# Fitting an antibody to a helix-turn-helix protein

The surface this antibody covered lies on a helix-turn-helix protein from Actinomycetes. It spans several short helical stretches and their connecting loops, with threonines and serines set among charged and hydrophobic side chains. Every structure and outcome described here was computed, and none was measured.

Target sequence: MTWKKLDQIRRENPVTDEEEYGQAYAEASLAFELARLVYGLRTQAGLTQTELARRMGTTQSSVARWESGGSLPTIDLLDRLGRAVDVRLELVASHHDPTSSKDSPSCAVAFGAR

Starting antibody variable domains: VH: EVQLVESGGGLVQPGGSLRLSCAASEFTFDKYGMSWVRQAPGKGLEWVSVIDDEGVPEYADSVKGRFTISRDNSKNTLYLQMNSLRAEDTGVYYCARDKDGALDYWGQGTLVTVSS VL: DIQMTQSPSSLSASVGDRVTITCQASQDVYNELNWYQQKPGKAPKLLIFDTSNLQTGVPSRFSASGSGTDFTFTISSLQPEDIATYYCHQPFQYPLTFGQGTRLEIK

This is the structural model for those sequences.
């Protein structure tokens, strides 16, 4: 199974229906972005919410809330997620350049699976 | 309005069995998890078991191996089969609907008494 | 297992008083903490979910806050109908656990 960076997951799982008012909500809502990440990693691993919850030491209801955007998972919980699905995660800080469509990375922190 | 009605409680001797039922109405039963919570006379609340919307159960350690939670979505009914009952199982048994970890609707409870 | 410890176990207060109940988890439960009210002879009722969100129909005198292991529940101005036992509950990790309860009485 090949795992993907957040940018690839976002490109491969776009907000497909645009039916929501919702470009501002989708862009403004970190919880929805992380919901799509959790859903994508779980489903690519072939796990139910209950199976993922068991691996993470949490409950199915907690996983369901993250995947619905009803709660924002902490970095600690994202770390558990990465270990549970055997995925390396990175936080990348880059200089913002408002004149470019590309960011220039300046540092990264790895977590989840190693 | 969501309604949950428990039944099947009663007096039973230690080592006996009971089956509790919880009839659910006024919501889409198969879209929610369901829980059993009990309360010994004069005591606090104790979680007993949960079953998620896909039928996967979890149990408190004190009942694991003796109690079985199940659901019949065609009848909108939750069940708790209680075997090998002990005096410490005495209490009021509530069923509750699980909305993302919050037990947002509760039945009135059914009393289970385990006594010689 | 995650132990939930409420303080105090009981208290008496006068109508109009500010009442505060605390709940401490033995392990991090993040924001996964709910509060229930149980009046004598009745089933419990959900008041607050996810640490601080009021359930529909719950009066605004009820509030709660906290995170991680330390949580607080407050009644800003006690009313006679608030006589009840209050429970915190964590749905984060099995086995799901309640606090031992806080019995609230009116002086």
């Amino acid at each position: 199974m090949t795992w993907k960076k957040l940018d690839q997951i976002r490109r491969e799982n776009p907000v497909t229906d645009e039916e929501e008012y919702g470009q501002a909500y989708a862009e403004a809502s970190l919880a929805f972005e992380l919901a799509r990440l959790v859903y994508g990693l779980r489903t690519q691993a072939g796990l139910t919410q209950t199976e993922l919850a068991r691996r993470m030491g949490t409950t199915q209801s907690s996983v369901a809330r993250w995947e619905s955007g009803g709660s924002l998972p902490t970095i600690d919980l994202l770390d558990r997620l990465g270990r549970a699905v055997d995925v390396r995660l990175e936080l990348v800080a880059s200089h913002h350049d408002p004149t470019s469509s590309k960011d220039s990375p300046s540092c990264a922190v790895a977590f989840g699976a190693r | 309005e969501v309604q949950l009605v428990e039944s099947g409680g009663g007096l039973v001797q230690p080592g006996g069995s009971l089956r509790l039922s919880c009839a659910a109405s006024e919501f889409t039963f198969d879209k929610y998890g369901m829980s059993w919570v009990r309360q010994a006379p004069g005591k606090g609340l104790e979680w007993v078991s949960v079953i998620d919307d896909e039928g996967v159960p979890e149990y408190a350690d004190s009942v694991k191996g003796r109690f079985t939670i199940s659901r019949d979505n065609s009848k909108n009914t939750l069940y708790l089969q209680m075997n090998s009952l002990r005096a410490e199982d005495t209490g009021v048994y509530y069923c509750a609907r699980d909305k993302d970890g919050a037990l947002d609707y509760w039945g009135q409870g059914t009393l289970v008494t385990v006594s010689s | 297992d995650i132990q939930m410890t409420q303080s105090p176990s009981s208290l008496s207060a006068s109508v109009g008083d500010r009442v505060t109940i605390t709940c401490q988890a033995s392990q991090d439960v993040y924001n996964e903490l709910n509060w229930y009210q149980q009046k004598p002879g009745k089933a419990p009722k959900l008041l607050i979910f996810d640490t601080s969100n009021l359930q529909t129909g719950v009066p605004s005198r009820f509030s709660a806050s906290g995170s991680g292991t330390d949580f607080t529940f407050t009644i800003s101005s006690l009313q006679p109908e608030d006589i009840a036992t209050y429970y915190c509950h964590q749905p984060f990790q099995y086995p799901l656990t309640f606090g031992q309860g806080t019995r609230l009485e009116i002086k």

Antibody residues are marked HC (heavy chain) or LC (light chain), and unmarked residues belong to the target. Numbering runs sequentially along each chain. Each design was made from, and compared with, the best one so far, called the parent.

At the outset, HC CDR-H2 lay against Thr50 and LC CDR-L3 ran along Gly57 to Thr59. LC CDR-L1 reached Thr74, Asp76 and Leu77, while loops from both chains met at Arg65.

## 1. LC P91A

LC Pro91, in CDR-L3, hydrogen bonded to Thr59 through its backbone. The alanine variant was predicted to associate less readily than the parent and was dropped.

The model could not place it reliably on the target. Alanine has the same backbone carbonyl, so the proline ring may have mattered by holding the loop in shape.

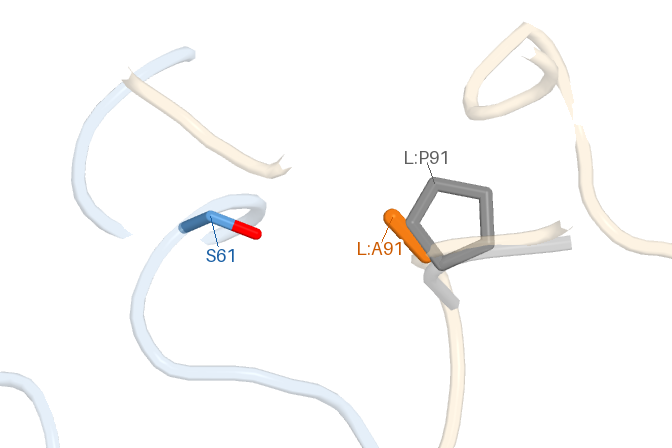
LC P91A beside target Ser61, with the old side chain in gray, the new one in orange and the target in blue. In every panel, a dashed line is a polar contact in that particular model; some don't hold up in repeat predictions, and the text doesn't count them.

## 2. LC Y30T/Y94F

LC Tyr30, in CDR-L1, rested on Thr74, Asp76 and Leu77 and hydrogen bonded to Asp76, while LC Tyr94, in CDR-L3, lay against Thr59. With both mutations, the antibody was expected to bind far less readily, and the parent stayed.

No dependable pose emerged. Threonine gives up a broad ring and much reach, whereas phenylalanine lacks only a hydroxyl. That makes LC Y30T the likelier cause, although this design could not separate the two.

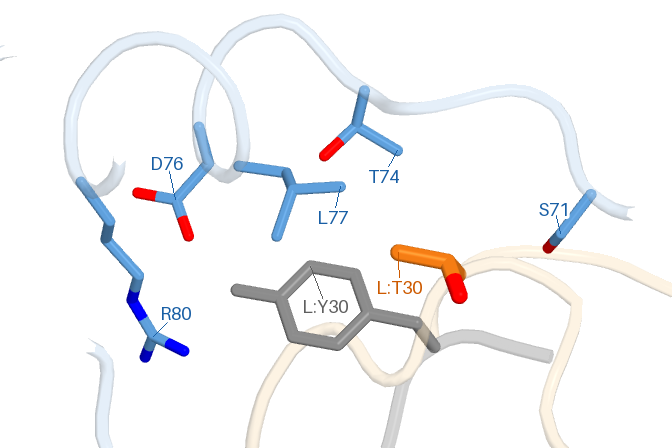
LC Y30T near target Thr74, Asp76, Leu77 and Arg80.

## 3. HC D53T

HC Asp53, in CDR-H2, only grazed Gln60. When threonine took its place, predicted affinity rose, and this design became the parent.

HC Thr53 hydrogen bonded to Gln60, and neighboring HC Glu54 gained hydrogen bonds to Thr50 and to the backbone of Gln49 and Thr50. Removing one charge from a run of acidic residues may have let the loop settle against the target.

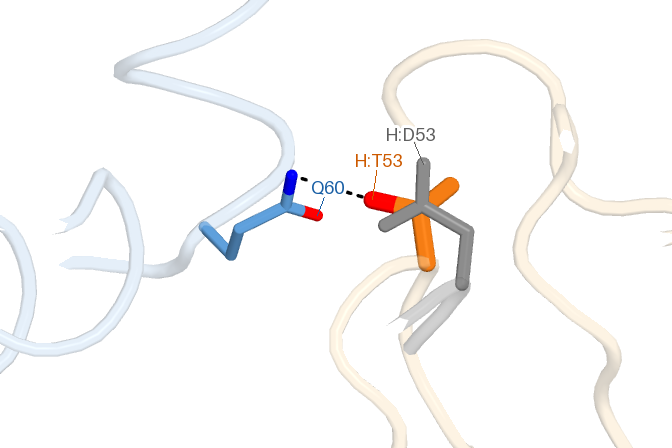
HC D53T beside target Gln60.

## 4. HC D100L

HC Asp100, in CDR-H3, leaned on Arg65 without forming a salt bridge. The leucine variant was predicted to associate more readily and was carried forward.

HC Leu100 packed against both Ala64 and Arg65, and HC Glu54 came to rest on Thr48. An alanine methyl group and the hydrocarbon stem of an arginine form a small nonpolar patch, which probably suited leucine better than a carboxylate.

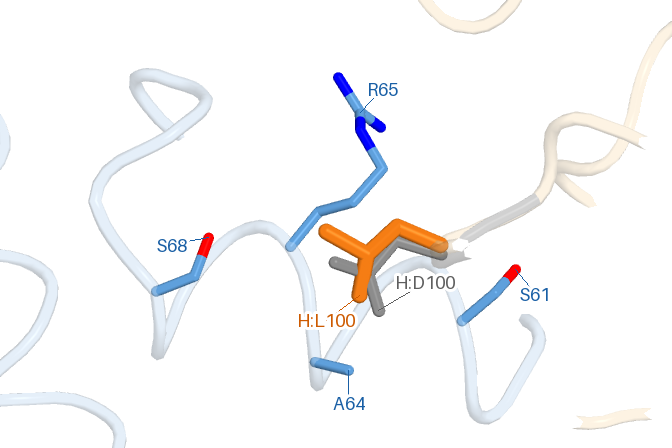
HC D100L among target Ser61, Ala64, Arg65 and Ser68.

## 5. LC D50H

LC Asp50, in CDR-L2, formed a salt bridge with Arg65. With histidine there, the antibody bound less readily in the model, so aspartate was kept.

LC His50 still touched Arg65, but the salt bridge was gone. A mostly neutral ring apparently could not replace a negative charge facing the arginine's tip.

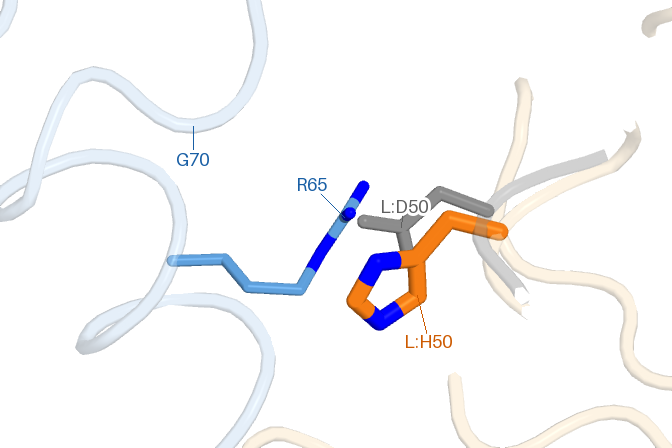
LC D50H near target Arg65 and Gly70.

## 6. LC F92T

LC Phe92, in CDR-L3, packed against Thr58 and Leu77, while its backbone hydrogen bonded to Thr58 and Thr59. Substituting threonine lowered predicted affinity, and the mutation was discarded.

The backbone bonds survived, but the packing did not. LC Tyr30 also lost Thr74, and HC Glu54 lost Thr48. New hydrogen bonds to Ser62, Trp66 and Arg80 did not compensate, suggesting that the ring's hydrophobic bulk was worth more.

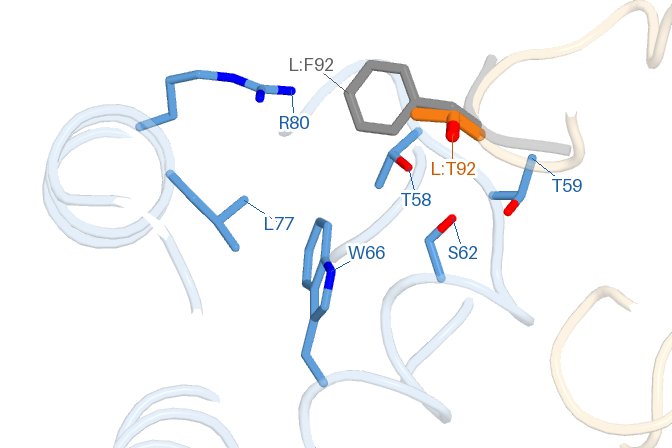
LC F92T among target Thr58, Thr59, Trp66 and Leu77.

## 7. HC E54L

HC Glu54, in CDR-H2, rested on Thr48 and hydrogen bonded to Thr48, Thr50 and the backbone of Gln49 and Thr50. The leucine variant was predicted to associate far less readily and was set aside.

Its position on the target was uncertain. Threonine hydroxyls and backbone amides near the start of a helix make a natural site for a carboxylate, and a leucine side chain can accept none of their hydrogen bonds.

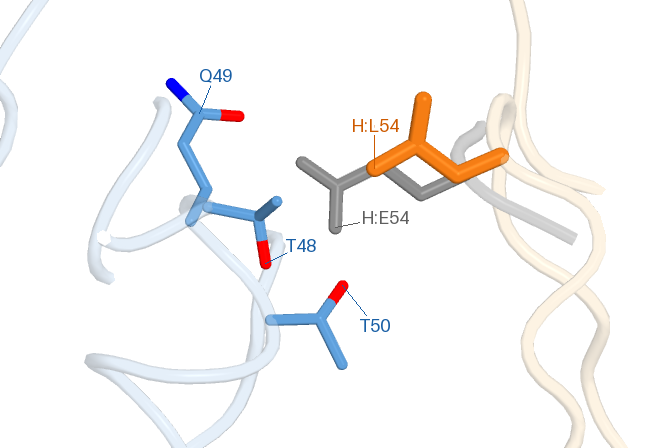
HC E54L, laid onto the parent's pose, beside target Thr48, Gln49 and Thr50.

## 8. LC Y30R

In this parent, LC Tyr30 lay on Thr74 and Leu77 and hydrogen bonded to Asp76. With arginine, the antibody was expected to bind far less readily, and tyrosine stayed.

The model found no convincing placement. Arginine could in principle pair with Asp76, but it lacks the aromatic ring and would bring positive charge near Arg80. Together with design 2, this suggested that the patch favored a ring bearing a hydroxyl.

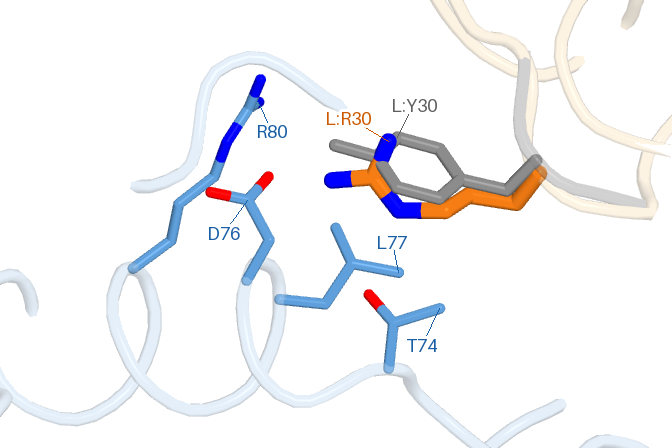
LC Y30R, laid onto the parent's pose, near target Thr74, Asp76, Leu77 and Arg80.

## 9. HC L100S

HC Leu100 covered Ala64 and Arg65. When serine replaced it, computed affinity fell, so leucine was retained.

HC Ser100 merely brushed Ser61 and Arg65. LC Glu32 stopped packing on Arg65 and HC Glu54 on Thr48, although LC Tyr30 settled onto Asp76. Leucine had now outdone both aspartate and serine, so its advantage probably came from nonpolar contact as opposed to the simple removal of a charge.

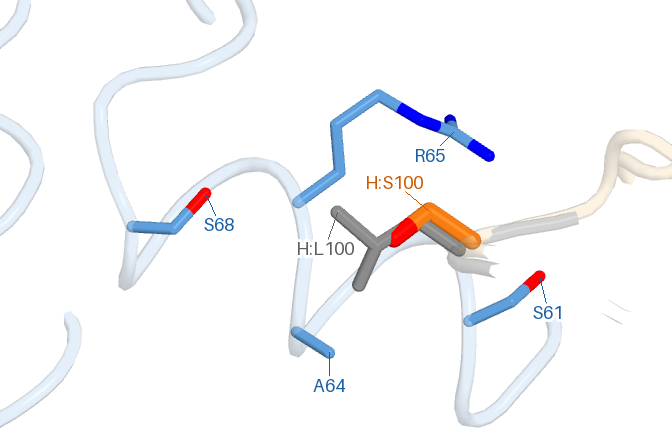
HC L100S among target Ser61, Ala64, Arg65 and Ser68.

## 10. LC N31S

LC Asn31, in CDR-L1, made only glancing contact with Ser71. The serine variant was predicted to associate about as readily as the parent, which was kept.

LC Ser31 had no lasting contact with the target. Nearby, LC Tyr30 gained packing on Asp76 and LC Glu32 lost it on Arg65. The asparagine seemed to contribute little in this parent.

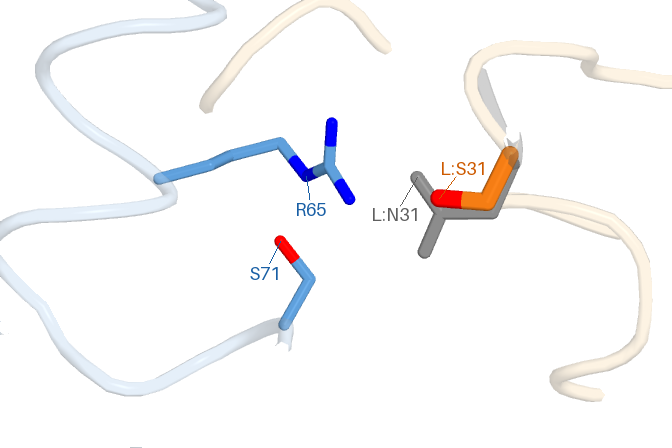
LC N31S near target Arg65 and Ser71.

## 11. LC Q93G

LC Gln93, in CDR-L3, skimmed Gly57 and Thr59. With glycine, the antibody bound much as before in the model, and the mutation was not adopted.

LC Gly93 stayed in faint contact with Thr59, and HC Glu54 lost its hold on Thr48. Since the whole side chain could go at no clear cost, this part of the loop probably relied on the neighboring residues.

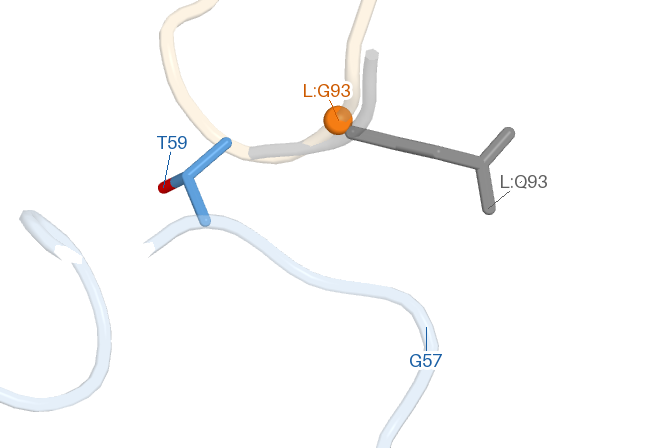
LC Q93G beside target Gly57 and Thr59.

## 12. HC K99N/LC E32T

HC Lys99, in CDR-H3, had no persistent target contact. LC Glu32, in CDR-L1, packed on Ser62 and Arg65, hydrogen bonding to the first and forming a salt bridge with the second. When both mutations went in, predicted affinity rose, making this design the new parent.

HC Asn99 also stayed clear of the target, while LC Thr32 packed on Arg65 and hydrogen bonded to it. LC Phe92 gained Trp66, and LC Tyr30 packed on Asp76 and bonded to Arg80, though HC Glu54 no longer rested on Thr48. The shorter threonine may have let the aromatic rings seat more closely, and losing the lysine may have eased repulsion with Arg65. Neither mutation was tested alone, so the credit belongs to the pair.

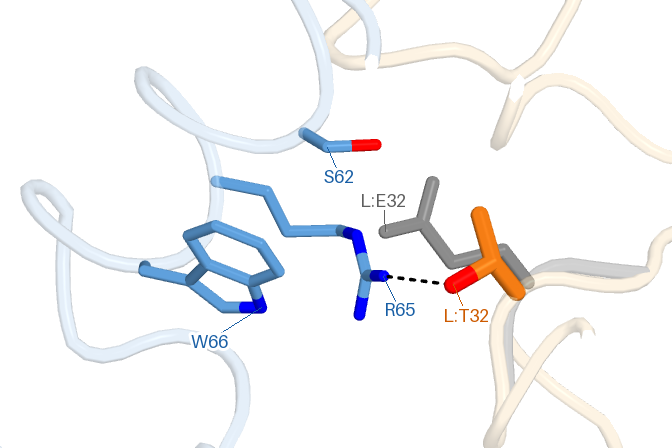
LC E32T among target Ser62, Arg65 and Trp66.

## 13. LC Y94L

LC Tyr94 lay against Thr59. The leucine variant was expected to associate about as readily as the parent, and tyrosine remained.

LC Leu94 preserved that packing. Elsewhere, HC Glu54 gained contact with Gln49, and LC Tyr30 lost its bond to Arg80. Covering Thr59 apparently required neither an aromatic ring nor a hydroxyl.

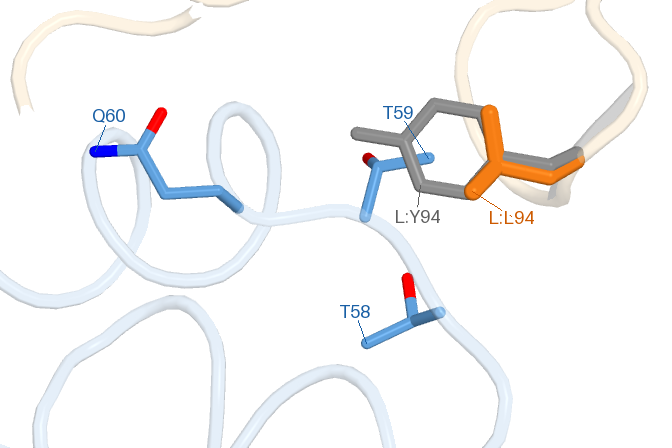
LC Y94L beside target Thr58, Thr59 and Gln60.

## 14. LC L96V

LC Leu96, in CDR-L3, just reached Thr59. With valine, predicted binding was essentially unchanged, so the parent stood.

LC Val96 fell short of any regular target contact, and the bond from LC Tyr30 to Arg80 disappeared again. Both contacts were probably marginal.

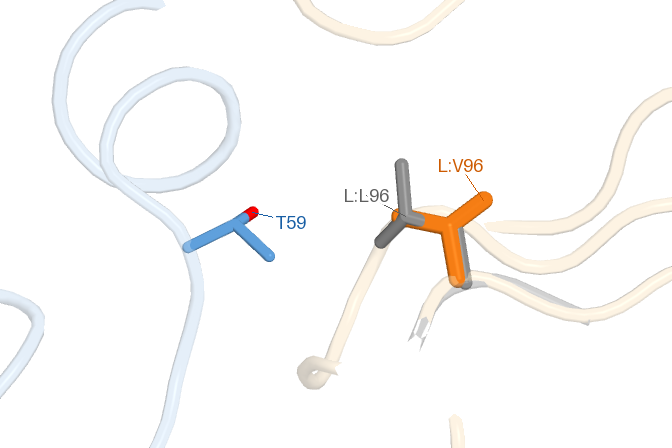
LC L96V near target Thr59.

## 15. LC Y94W

LC Tyr94, still resting on Thr59, was next changed to tryptophan. Modelled affinity fell, and the mutation was left out.

LC Trp94 still packed on Thr59, and LC Phe49 picked up a contact with Gln8, so the contacts did not explain the decline. Given that leucine was tolerated, the larger double ring may simply have been an awkward fit.

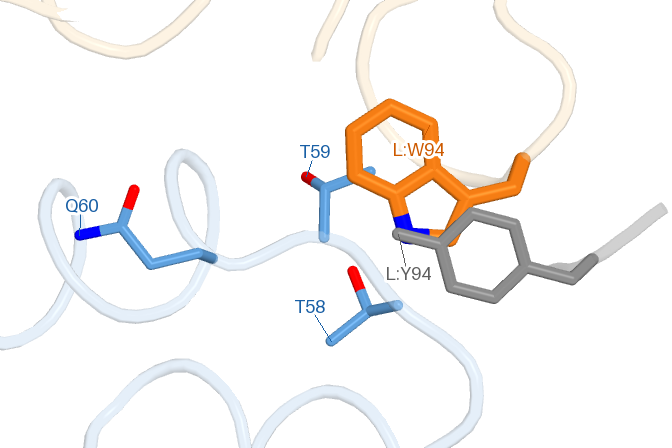
LC Y94W beside target Thr58, Thr59 and Gln60.

## 16. HC D52F/LC D50Y

HC Asp52, in CDR-H2, hydrogen bonded to Thr50 and packed on Gln60, while LC Asp50 lay against Arg65 in a salt bridge. The double variant was predicted to associate far less readily and was not kept.

It yielded no trustworthy pose. Both mutations put bulky rings where small carboxylates had polar partners. Design 5 suggested that losing LC Asp50 was costly, but each mutation's share here remained unknown.

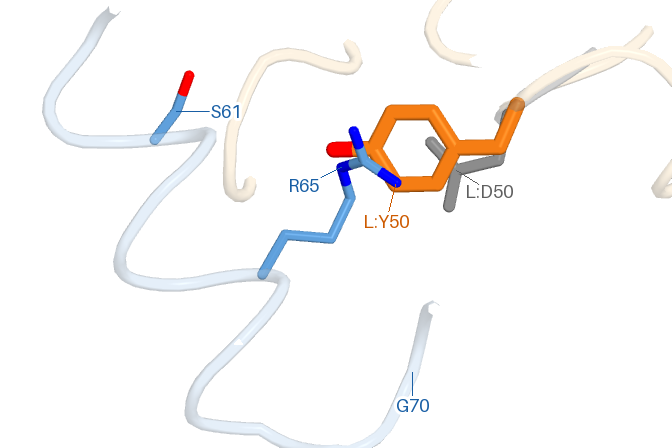
LC D50Y, laid onto the parent's pose, near target Ser61, Arg65 and Gly70.

## The best design

Design 12 was the best overall, carrying HC D53T/K99N/D100L and LC E32T. It was predicted to bind far better than the starting antibody, with a confidently modelled interface.

Its sequence: VH: EVQLVESGGGLVQPGGSLRLSCAASEFTFDKYGMSWVRQAPGKGLEWVSVIDTEGVPEYADSVKGRFTISRDNSKNTLYLQMNSLRAEDTGVYYCARDNLGALDYWGQGTLVTVSS VL: DIQMTQSPSSLSASVGDRVTITCQASQDVYNTLNWYQQKPGKAPKLLIFDTSNLQTGVPSRFSASGSGTDFTFTISSLQPEDIATYYCHQPFQYPLTFGQGTRLEIK

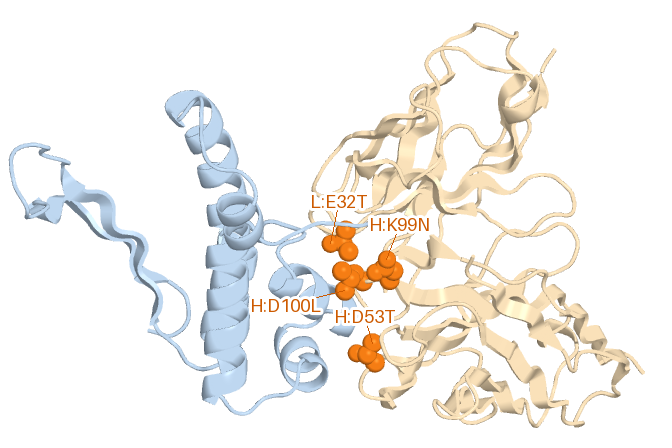
The whole complex, with the target in pale blue, the antibody in pale orange and the side chains that differ from the start as orange spheres.

## What this target wants

Around Gln49, Thr50 and Gln60, the predictions favored polar partners: a carboxylate at HC 54 and threonine over aspartate at HC 53. HC Asp52 and HC Val56 completed the contact with Thr50.

At Arg65, they favored aspartate at LC 50 for the salt bridge and leucine at HC 100 for nonpolar contact extending to Ala64. LC Asn31 and LC Thr32 added hydrogen bonds, though the threonine's benefit was seen only alongside HC Asn99.

Around Leu77, they favored aromatic rings, with LC Tyr30 also reaching Thr74 and Asp76, and LC Phe92 reaching Thr58 and Trp66. Along Thr59, they favored proline at LC 91 and either tyrosine or leucine at LC 94. LC 31, 93 and 96 tolerated the smaller residues tried.

The predictions argued against replacing the carboxylates at HC 54 or LC 50, shrinking HC Leu100 or LC Phe92, and placing arginine at LC 30, alanine at LC 91 or tryptophan at LC 94.